# Designing a minibinder against a bacterial MarR protein

The target was a MarR protein from Pseudomonadota, one of a family of bacterial transcriptional regulators. Its binding site was a largely helical surface, with a hydrophobic patch bordered by polar and charged residues and by short loops.

Target sequence: MTRKKTSADKGLDFGILPSLAGYQLRLAQIAIFRDFAAALGEFDVTPGLFGVIVIIDANPGLKQSELARAAHLDRSTVVSVIDNLERRRLVERRPAENDRRSNALVLTPDGIALLKKLKRRVGEHEKRLVEHLSEEERVTLVTLLQKIFPEQR

Starting minibinder, 65 residues: DRDRDRDRDRDSFYFFLDEFVFWFIYYYDRGNYEKVRELIRAYRKRFKGSKEFQDALDEYESLLQ

This is the structural model for those sequences.
């Protein structure tokens, strides 16, 4: 079920499925993950982990509780993710300025250097994703997706 | 809001499921089925308290037959 190629190779009739937006979105998500795996897998970074690193970089000193809210993750998950990043020496926990019992998060120099490489690879991935779309089509696609999923909480 | 806390718990489920699917695709596409089996075993142990996660792993494991 993770590869679309098998259905096309077999010449099966998929009825109404290709006309359904939900079906097309699922196929696109699978293709995106395959391209992400090729682009990011060698750095041992998933899209979710990339997102966490990006948020920490953009908000130096962010508390773990704030990260949990921003990333839509429960507290124990955020602790586990940050433990992983700290073991990899990509993130540091520091006492928060306003509350010494809470941890403020910053990227280490190694974390910053890795993020620079990741941003380049994600940029290349994004270019491939939209390479057959005009700029107008790309903007329209993003707009249409936002209409379908205006808020998800 | 209490509903938002439950949604974050569900989002954490999908965070880890997406992590698993990412690595499954990575190793599977490269023919490294030994790593795929190791991955499945690791996630089964980590999420043994989640029937929903175990059901998802069963589906992916069936692709190795």
């Amino acid at each position: 079920m993770t590869r679309k190629k098998t259905s096309a190779d077999k010449g099966l009739d998929f009825g109404i499925l290709p006309s359904l937006a939900g079906y097309q979105l699922r196929l696109a998500q699978i293709a995106i993950f395959r391209d992400f795996a090729a682009a990011l897998g060698e750095f041992d970074v998933t899209p979710g982990l990339f997102g966490v690193i990006v948020i920490i970089d953009a908000n130096p000193g962010l508390k773990q509780s704030e990260l949990a809210r921003a990333a839509h993750l429960d507290r124990s998950t955020v602790v586990s993710v940050i433990d992983n990043l700290e073991r990899r020496r990509l993130v540091e926990r520091r006492p928060a300025e306003n509350d010494r019992r809470s941890n403020a998060l910053v990227l280490t120099p190694d974390g910053i250097a890795l993020l620079k490489k990741l941003k380049r690879r994600v940029g290349e991935h994004e270019k491939r994703l939209v390479e057959h779309l005009s700029e107008e089509e790309r903007v329209t696609l993003v707009t249409l997706l936002q209409k379908i999923f205006p808020e998800q909480r | 809001d209490r509903d938002r806390d439950r949604d974050r718990d569900r989002d954490s489920f999908y965070f880890f499921l997406d992590e698993f699917v990412f690595w499954f695709i990575y190793y599977y596409d490269r023919g490294n089925y030994e790593k795929v089996r190791e991955l499945i075993r690791a996630y089964r142990k980590r999420f043994k308290g989640s029937k929903e996660f175990q059901d998802a792993l069963d589906e992916y494991e069936s692709l190795l037959q």

All structures and binding effects described here were computed, and none was measured. In each round, a script mutated the best design so far, called the template.

## Round 1: F to H at position 16, F to L at position 22

These mutations were predicted to boost binding, and both entered the template. In the binder's first helix, H16 kept phenylalanine's contact with target T77 and added a hydrogen bond, plausibly a better match for threonine. The smaller L22 still lay against target F36, A37, T46 and P47 but gave up L40, G41 and V45. Either change could have supplied the gain.

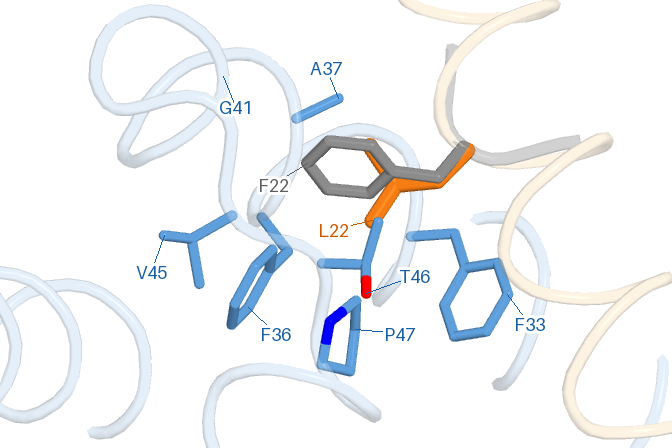
F to L at binder position 22 near target F36, A37, T46 and P47, with the old side chain gray, the new one orange and target residues blue. The close-ups each come from a single predicted structure, whose polar contacts are dashed; a bond that most other predictions lack is treated as absent in the text.

## Round 2: H to N at position 16, W to E at position 23

Predicted binding diminished sharply, and the variant could not be placed reliably. In the template, H16 hydrogen-bonded to target T77, while W23 covered target G41, D44 and T46. Glutamate probably removed a broad packing surface and brought negative charge near D44, though the shorter asparagine may also have contributed.

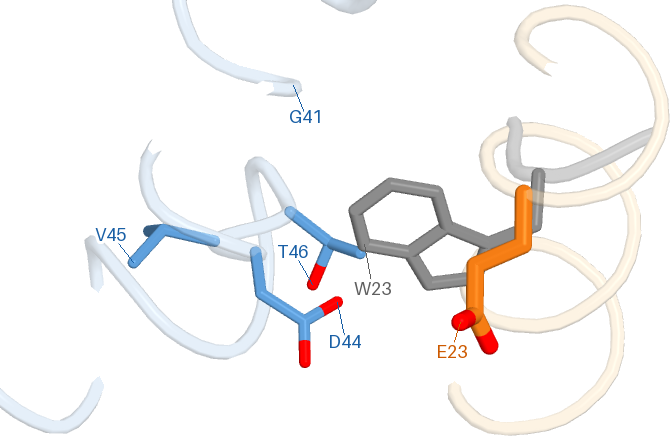
W to E at binder position 23, beside target G41, D44, V45 and T46.

## Round 3: R to M at position 8, Y to W at position 60

The pair was predicted to boost binding and was carried forward. Loop residue 8 only grazed target D74, before and after. In the binder's third helix, Y60 had hardly reached target R26, whereas W60 rested on target I30. That hydrophobic contact was a plausible source of the gain, but it was not tested alone.

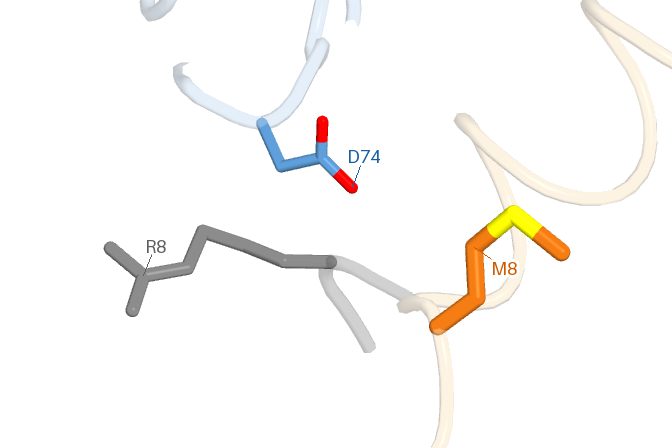
R to M at binder position 8 near target D74, with the old binder laid onto the new pose.

## Round 4: S to V at position 12, E to D at position 59

Predicted binding stayed about level, so the template was retained. In the first helix, V12 exchanged serine's hydrogen bonds to target D74 for packing against L73 and D74. In the third, the shorter D59 lost glutamate's salt bridge to target R26. A close approach of like charges between binder D9 and target D74 also disappeared, perhaps offsetting the losses.

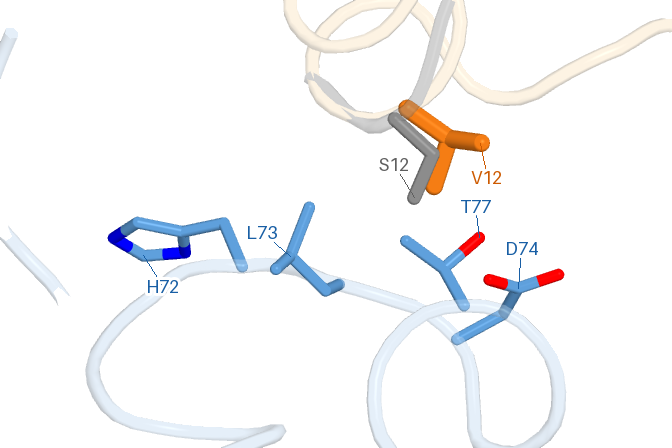
S to V at binder position 12, with target H72, L73, D74 and T77.

## Round 5: E to P at position 19, R to E at position 30

This combination was predicted to diminish binding greatly and gave no dependable model of the complex. Binder E19 had hydrogen-bonded to target T46, while R30 merely brushed target A37 and A38. Proline cannot make the same bond and tends to break helices, making position 19 the likelier cause.

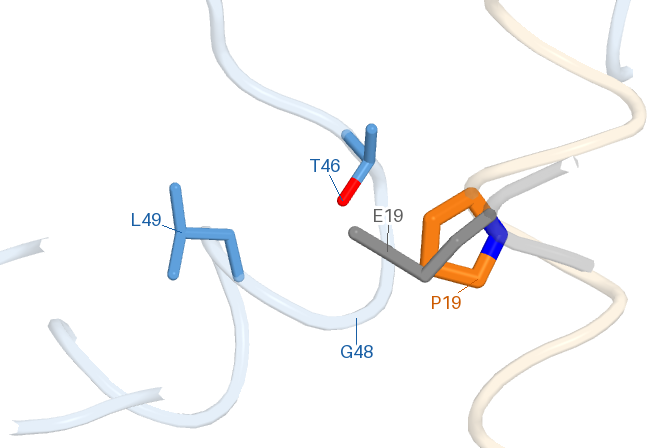
E to P at binder position 19 near target T46, G48 and L49, overlaid on the template's pose.

## Round 6: D to S at position 11, S to D at position 12

The swap was predicted to diminish binding. Binder S11 leaned on target H72 as aspartate had. Binder D12 hydrogen-bonded to target T77 and the backbone of D74, but its carboxylate sat close to that of D74. Repulsion may have outweighed those bonds.

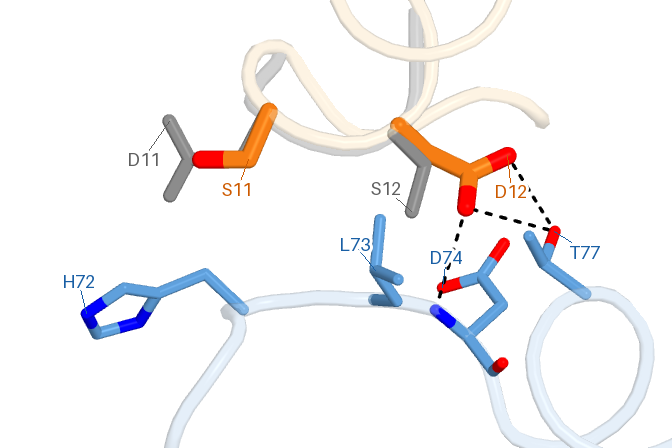
D to S at binder position 11 and S to D at position 12, with target H72, D74 and T77.

## Round 7: D to Y at position 9, I to H at position 25

Modelled binding diminished steeply. In the template, loop residue D9 lay near the like-charged target D74, and I25 in the first helix packed against target R34. Histidine may have suited that packing poorly, or tyrosine may have crowded the loop, but the variant's placement was too uncertain to tell.

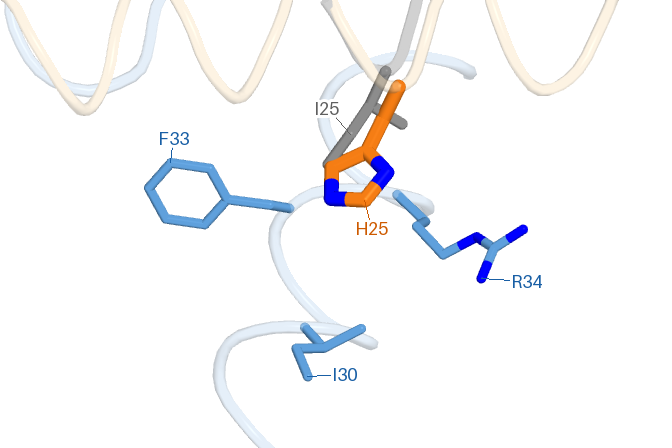
I to H at binder position 25, beside target I30, F33 and R34.

## Round 8: H to F at position 16, E to R at position 19

Together these were predicted to diminish binding severely, and no trustworthy pose emerged. The mutations removed the side chains that hydrogen-bonded to target T77 and T46. Since the starting binder had accommodated F16, suspicion fell more on R19, which was longer than glutamate and opposite in charge.

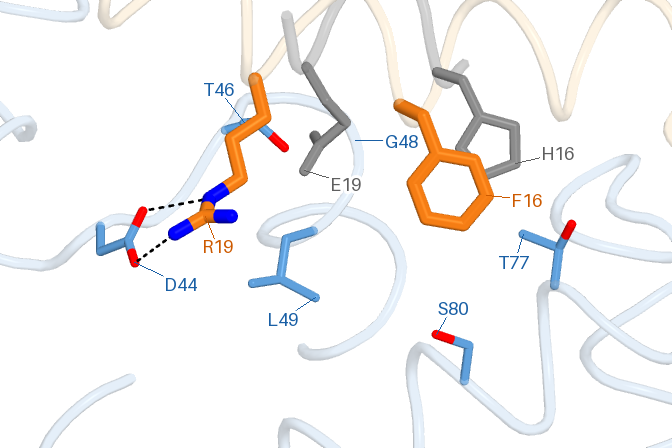
H to F at binder position 16 and E to R at position 19, near target T46, G48 and T77.

## Round 9: S to H at position 12, R to L at position 46

The prediction was for greatly diminished binding. Binder H12 hydrogen-bonded to target D74 and T77, but serine's bond to the D74 backbone was gone, and binder H16 lost its hold on T77. The bulky newcomer may have displaced this neighbor one helical turn away. In the second helix, L46 gave up only a faint contact with target S80.

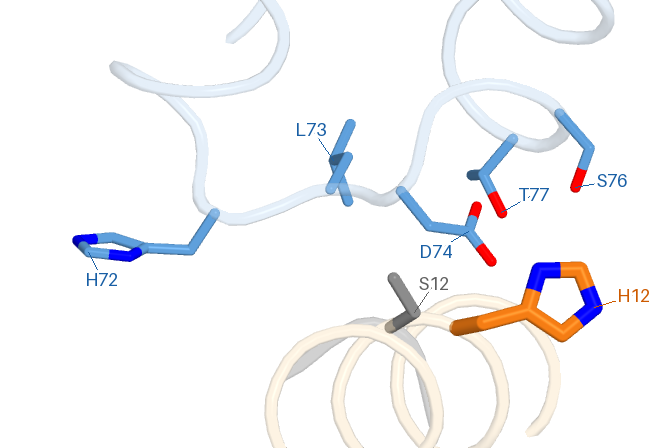
S to H at binder position 12, with target L73, D74, S76 and T77.

## Round 10: M to H at position 8, F to Q at position 15

These changes were predicted to diminish binding markedly, leaving the binder's placement unresolved. Binder M8 had only skimmed target D74, but F15 had nestled against target G48, L73, T77 and V81. Polar glutamine was probably a poor substitute for an aromatic ring on that largely nonpolar patch.

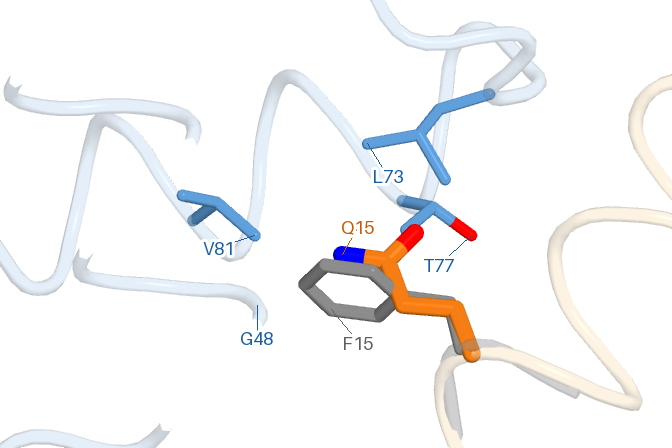
F to Q at binder position 15 near target G48, L73, T77 and V81, overlaid on the template's pose.

## Round 11: D to N at position 9, D to N at position 18

A boost in binding was predicted, and this variant became the template. Binder N9 replaced a like-charge encounter with target D74 with a hydrogen bond to the backbone of target H72. In the first helix, N18 stayed against target F33 and gained a hydrogen bond to Q29. Asparagine is neutral and, unlike aspartate, has a side chain that donates hydrogen bonds, which may have helped at either site.

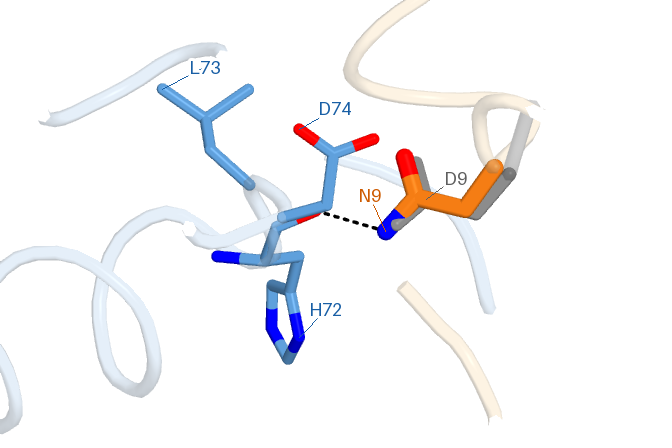
D to N at binder position 9, beside target H72, L73 and D74.

## Round 12: D to N at position 11, D to P at position 29

The mutations were predicted to diminish binding. Binder N11 added a hydrogen bond to the backbone of target H72, and binder I25 gained contact with target F33. However, P29 lost aspartate's salt bridge and packing with target R34. That loss, perhaps with proline's strain on the first helix, apparently outweighed the gains.

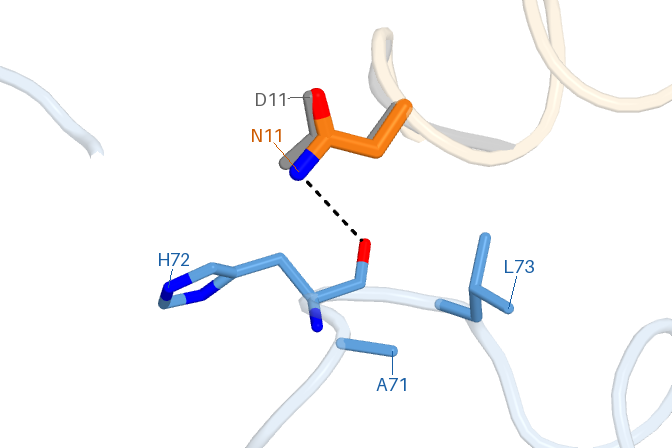
D to N at binder position 11, with target A71, H72 and L73.

## Round 13: E to L at position 19, W to H at position 23

Computed binding was heavily diminished, and no reliable arrangement was found. Binder E19 and W23 had both contacted target T46. Leucine could not supply glutamate's hydrogen bond, and histidine offered less surface than tryptophan to target G41 and D44, so either could have been responsible.

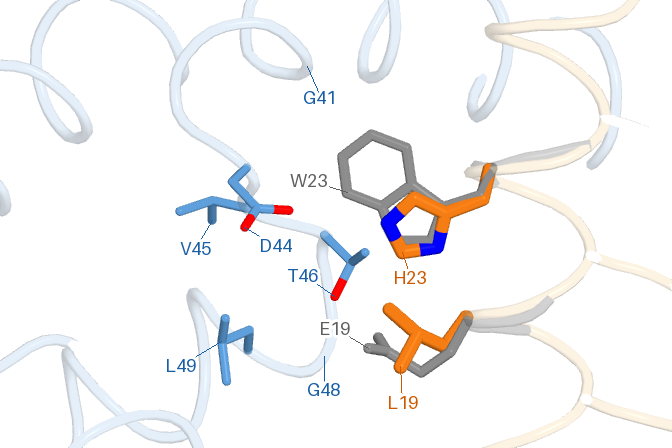
E to L at binder position 19 and W to H at position 23 near target G41, D44 and T46, overlaid on the template's pose.

## Round 14: L to F at position 22, E to Y at position 59

Binding was predicted to diminish. Binder F22 kept leucine's contacts and also reached target G41, while Y59 lost the salt bridge to target R26. That bridge had gone without net cost in round 4, and leucine had been part of the gain in round 1. Both hinted that leucine fitted better, though neither isolated it.

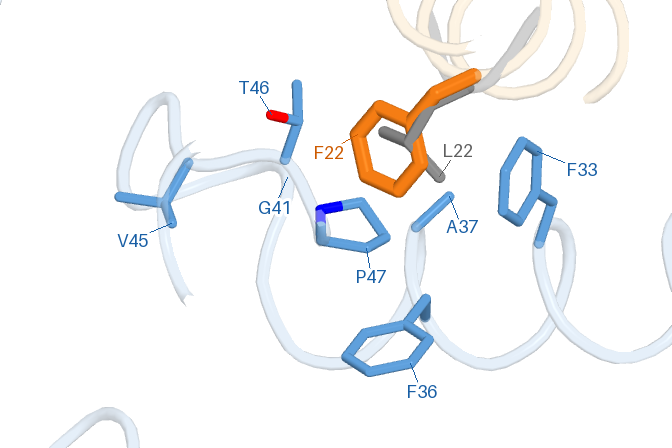
L to F at binder position 22, among target F33, F36, A37, G41, T46 and P47.

## Round 15: D to P at position 11, R to K at position 46

Little change in binding was predicted, and the template stood. Binder P11 still rested on target H72, probably tolerated because it sat at the start of the helix, where proline fits more easily. The template's R46 by now hydrogen-bonded to target S80, and K46 reduced this to a glancing contact at no evident cost.

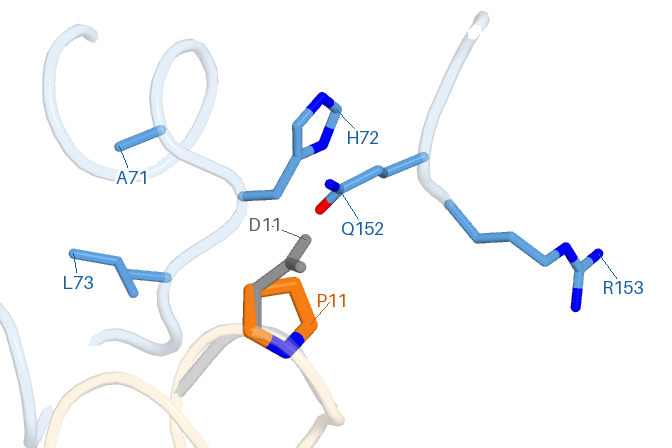
D to P at binder position 11, near target A71, H72, L73, Q152 and R153.

## Round 16: R to T at position 4, D to E at position 11

Predicted binding was essentially unchanged, and neither mutation was kept. Binder R4 had sat in a loop near the like-charged target R75, whereas T4 made no lasting contact. Binder E11 preserved the packing on target H72. Relieving repulsion in this loop seemed to offer little.

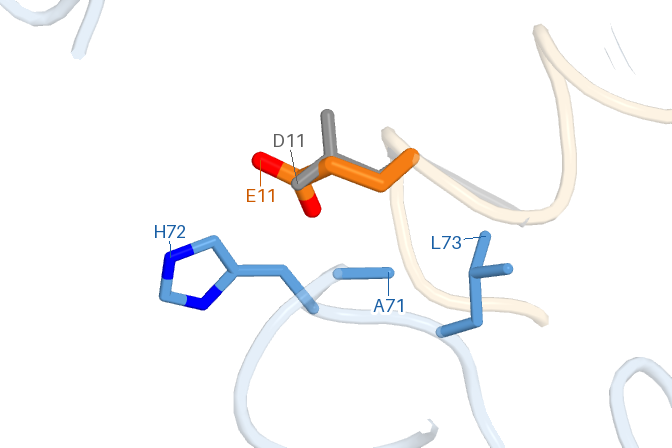
D to E at binder position 11, beside target A71, H72 and L73.

## Round 17: R to P at position 4, R to S at position 46

This variant was expected to bind about as well as the template, which remained in place. Binder P4 removed the charge near target R75, and S46 lost the hydrogen bond to target S80. Either both interactions were minor or their effects cancelled.

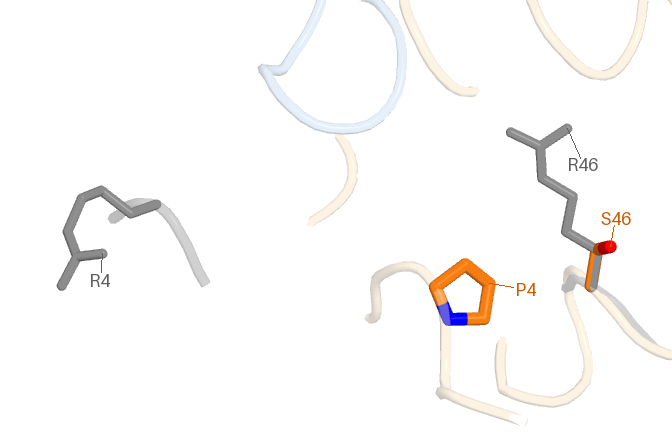
R to P at binder position 4 and R to S at position 46, with the old binder laid onto the new pose and no target residue close enough to draw.

## Round 18: R to Q at position 4, M to D at position 8

The two loop mutations were predicted to diminish binding. Binder Q4 scarcely reached target R75, and D8 grazed target D74 and R75. Elsewhere, binder N9 and R46 lost their hydrogen bonds to the target's H72 backbone and S80. An acid near D74 may have shifted the loop, though such light contacts left the cause uncertain.

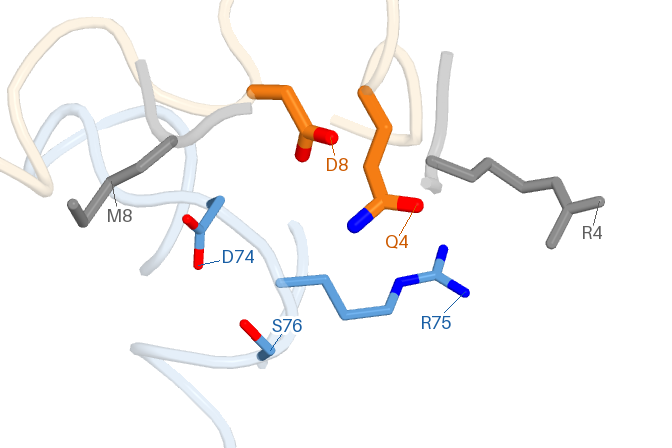
R to Q at binder position 4 and M to D at position 8 near target D74, R75 and S76, with the old binder laid onto the new pose.

## The final design and what the target favored

The best design was the template from round 11, predicted to bind far better than the start and with a confidently modelled interface. It carried the new residues M8, N9, H16, N18, L22 and W60.

Final sequence: DRDRDRDMNRDSFYFHLNEFVLWFIYYYDRGNYEKVRELIRAYRKRFKGSKEFQDALDEWESLLQ

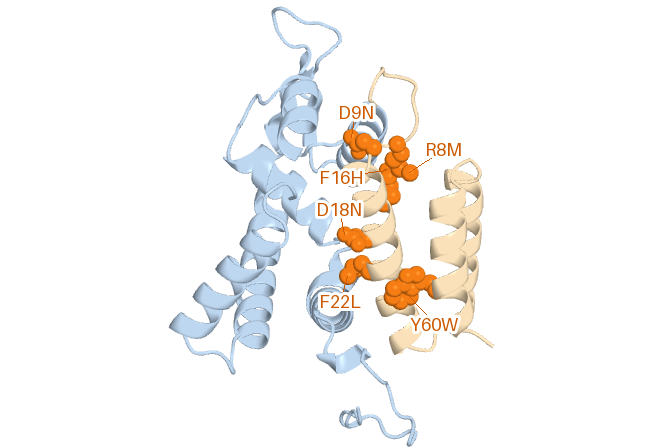
The final complex, with the target pale blue, the binder pale orange and side chains that differ from the start as orange spheres.

The first helix carried most of the interface. The predictions favored hydrophobic side chains along it: F15 against target L73 and V81, L22 against target F33, F36 and P47, W23 over target G41, D44 and T46, and I25 along target R34. Binder V21 and Y26 also packed there but were never varied, and W60 reached target I30 from the third helix.

Around this core, the predictions favored matched polar partners: binder H16 for target T77, E19 for target T46, D29 for target R34, and neutral amides at positions 9 and 18 for the target's H72 backbone and Q29. Position 12 suited a small, uncharged side chain, while positions 4, 11 and 46 tolerated several substitutions.

Because mutations came in pairs, these preferences remained inferences. The predictions argued against acids near target D74 or D44, a bulky residue at binder position 12, smaller polar replacements for F15 or W23, proline at position 29, and giving up the glutamate at position 19.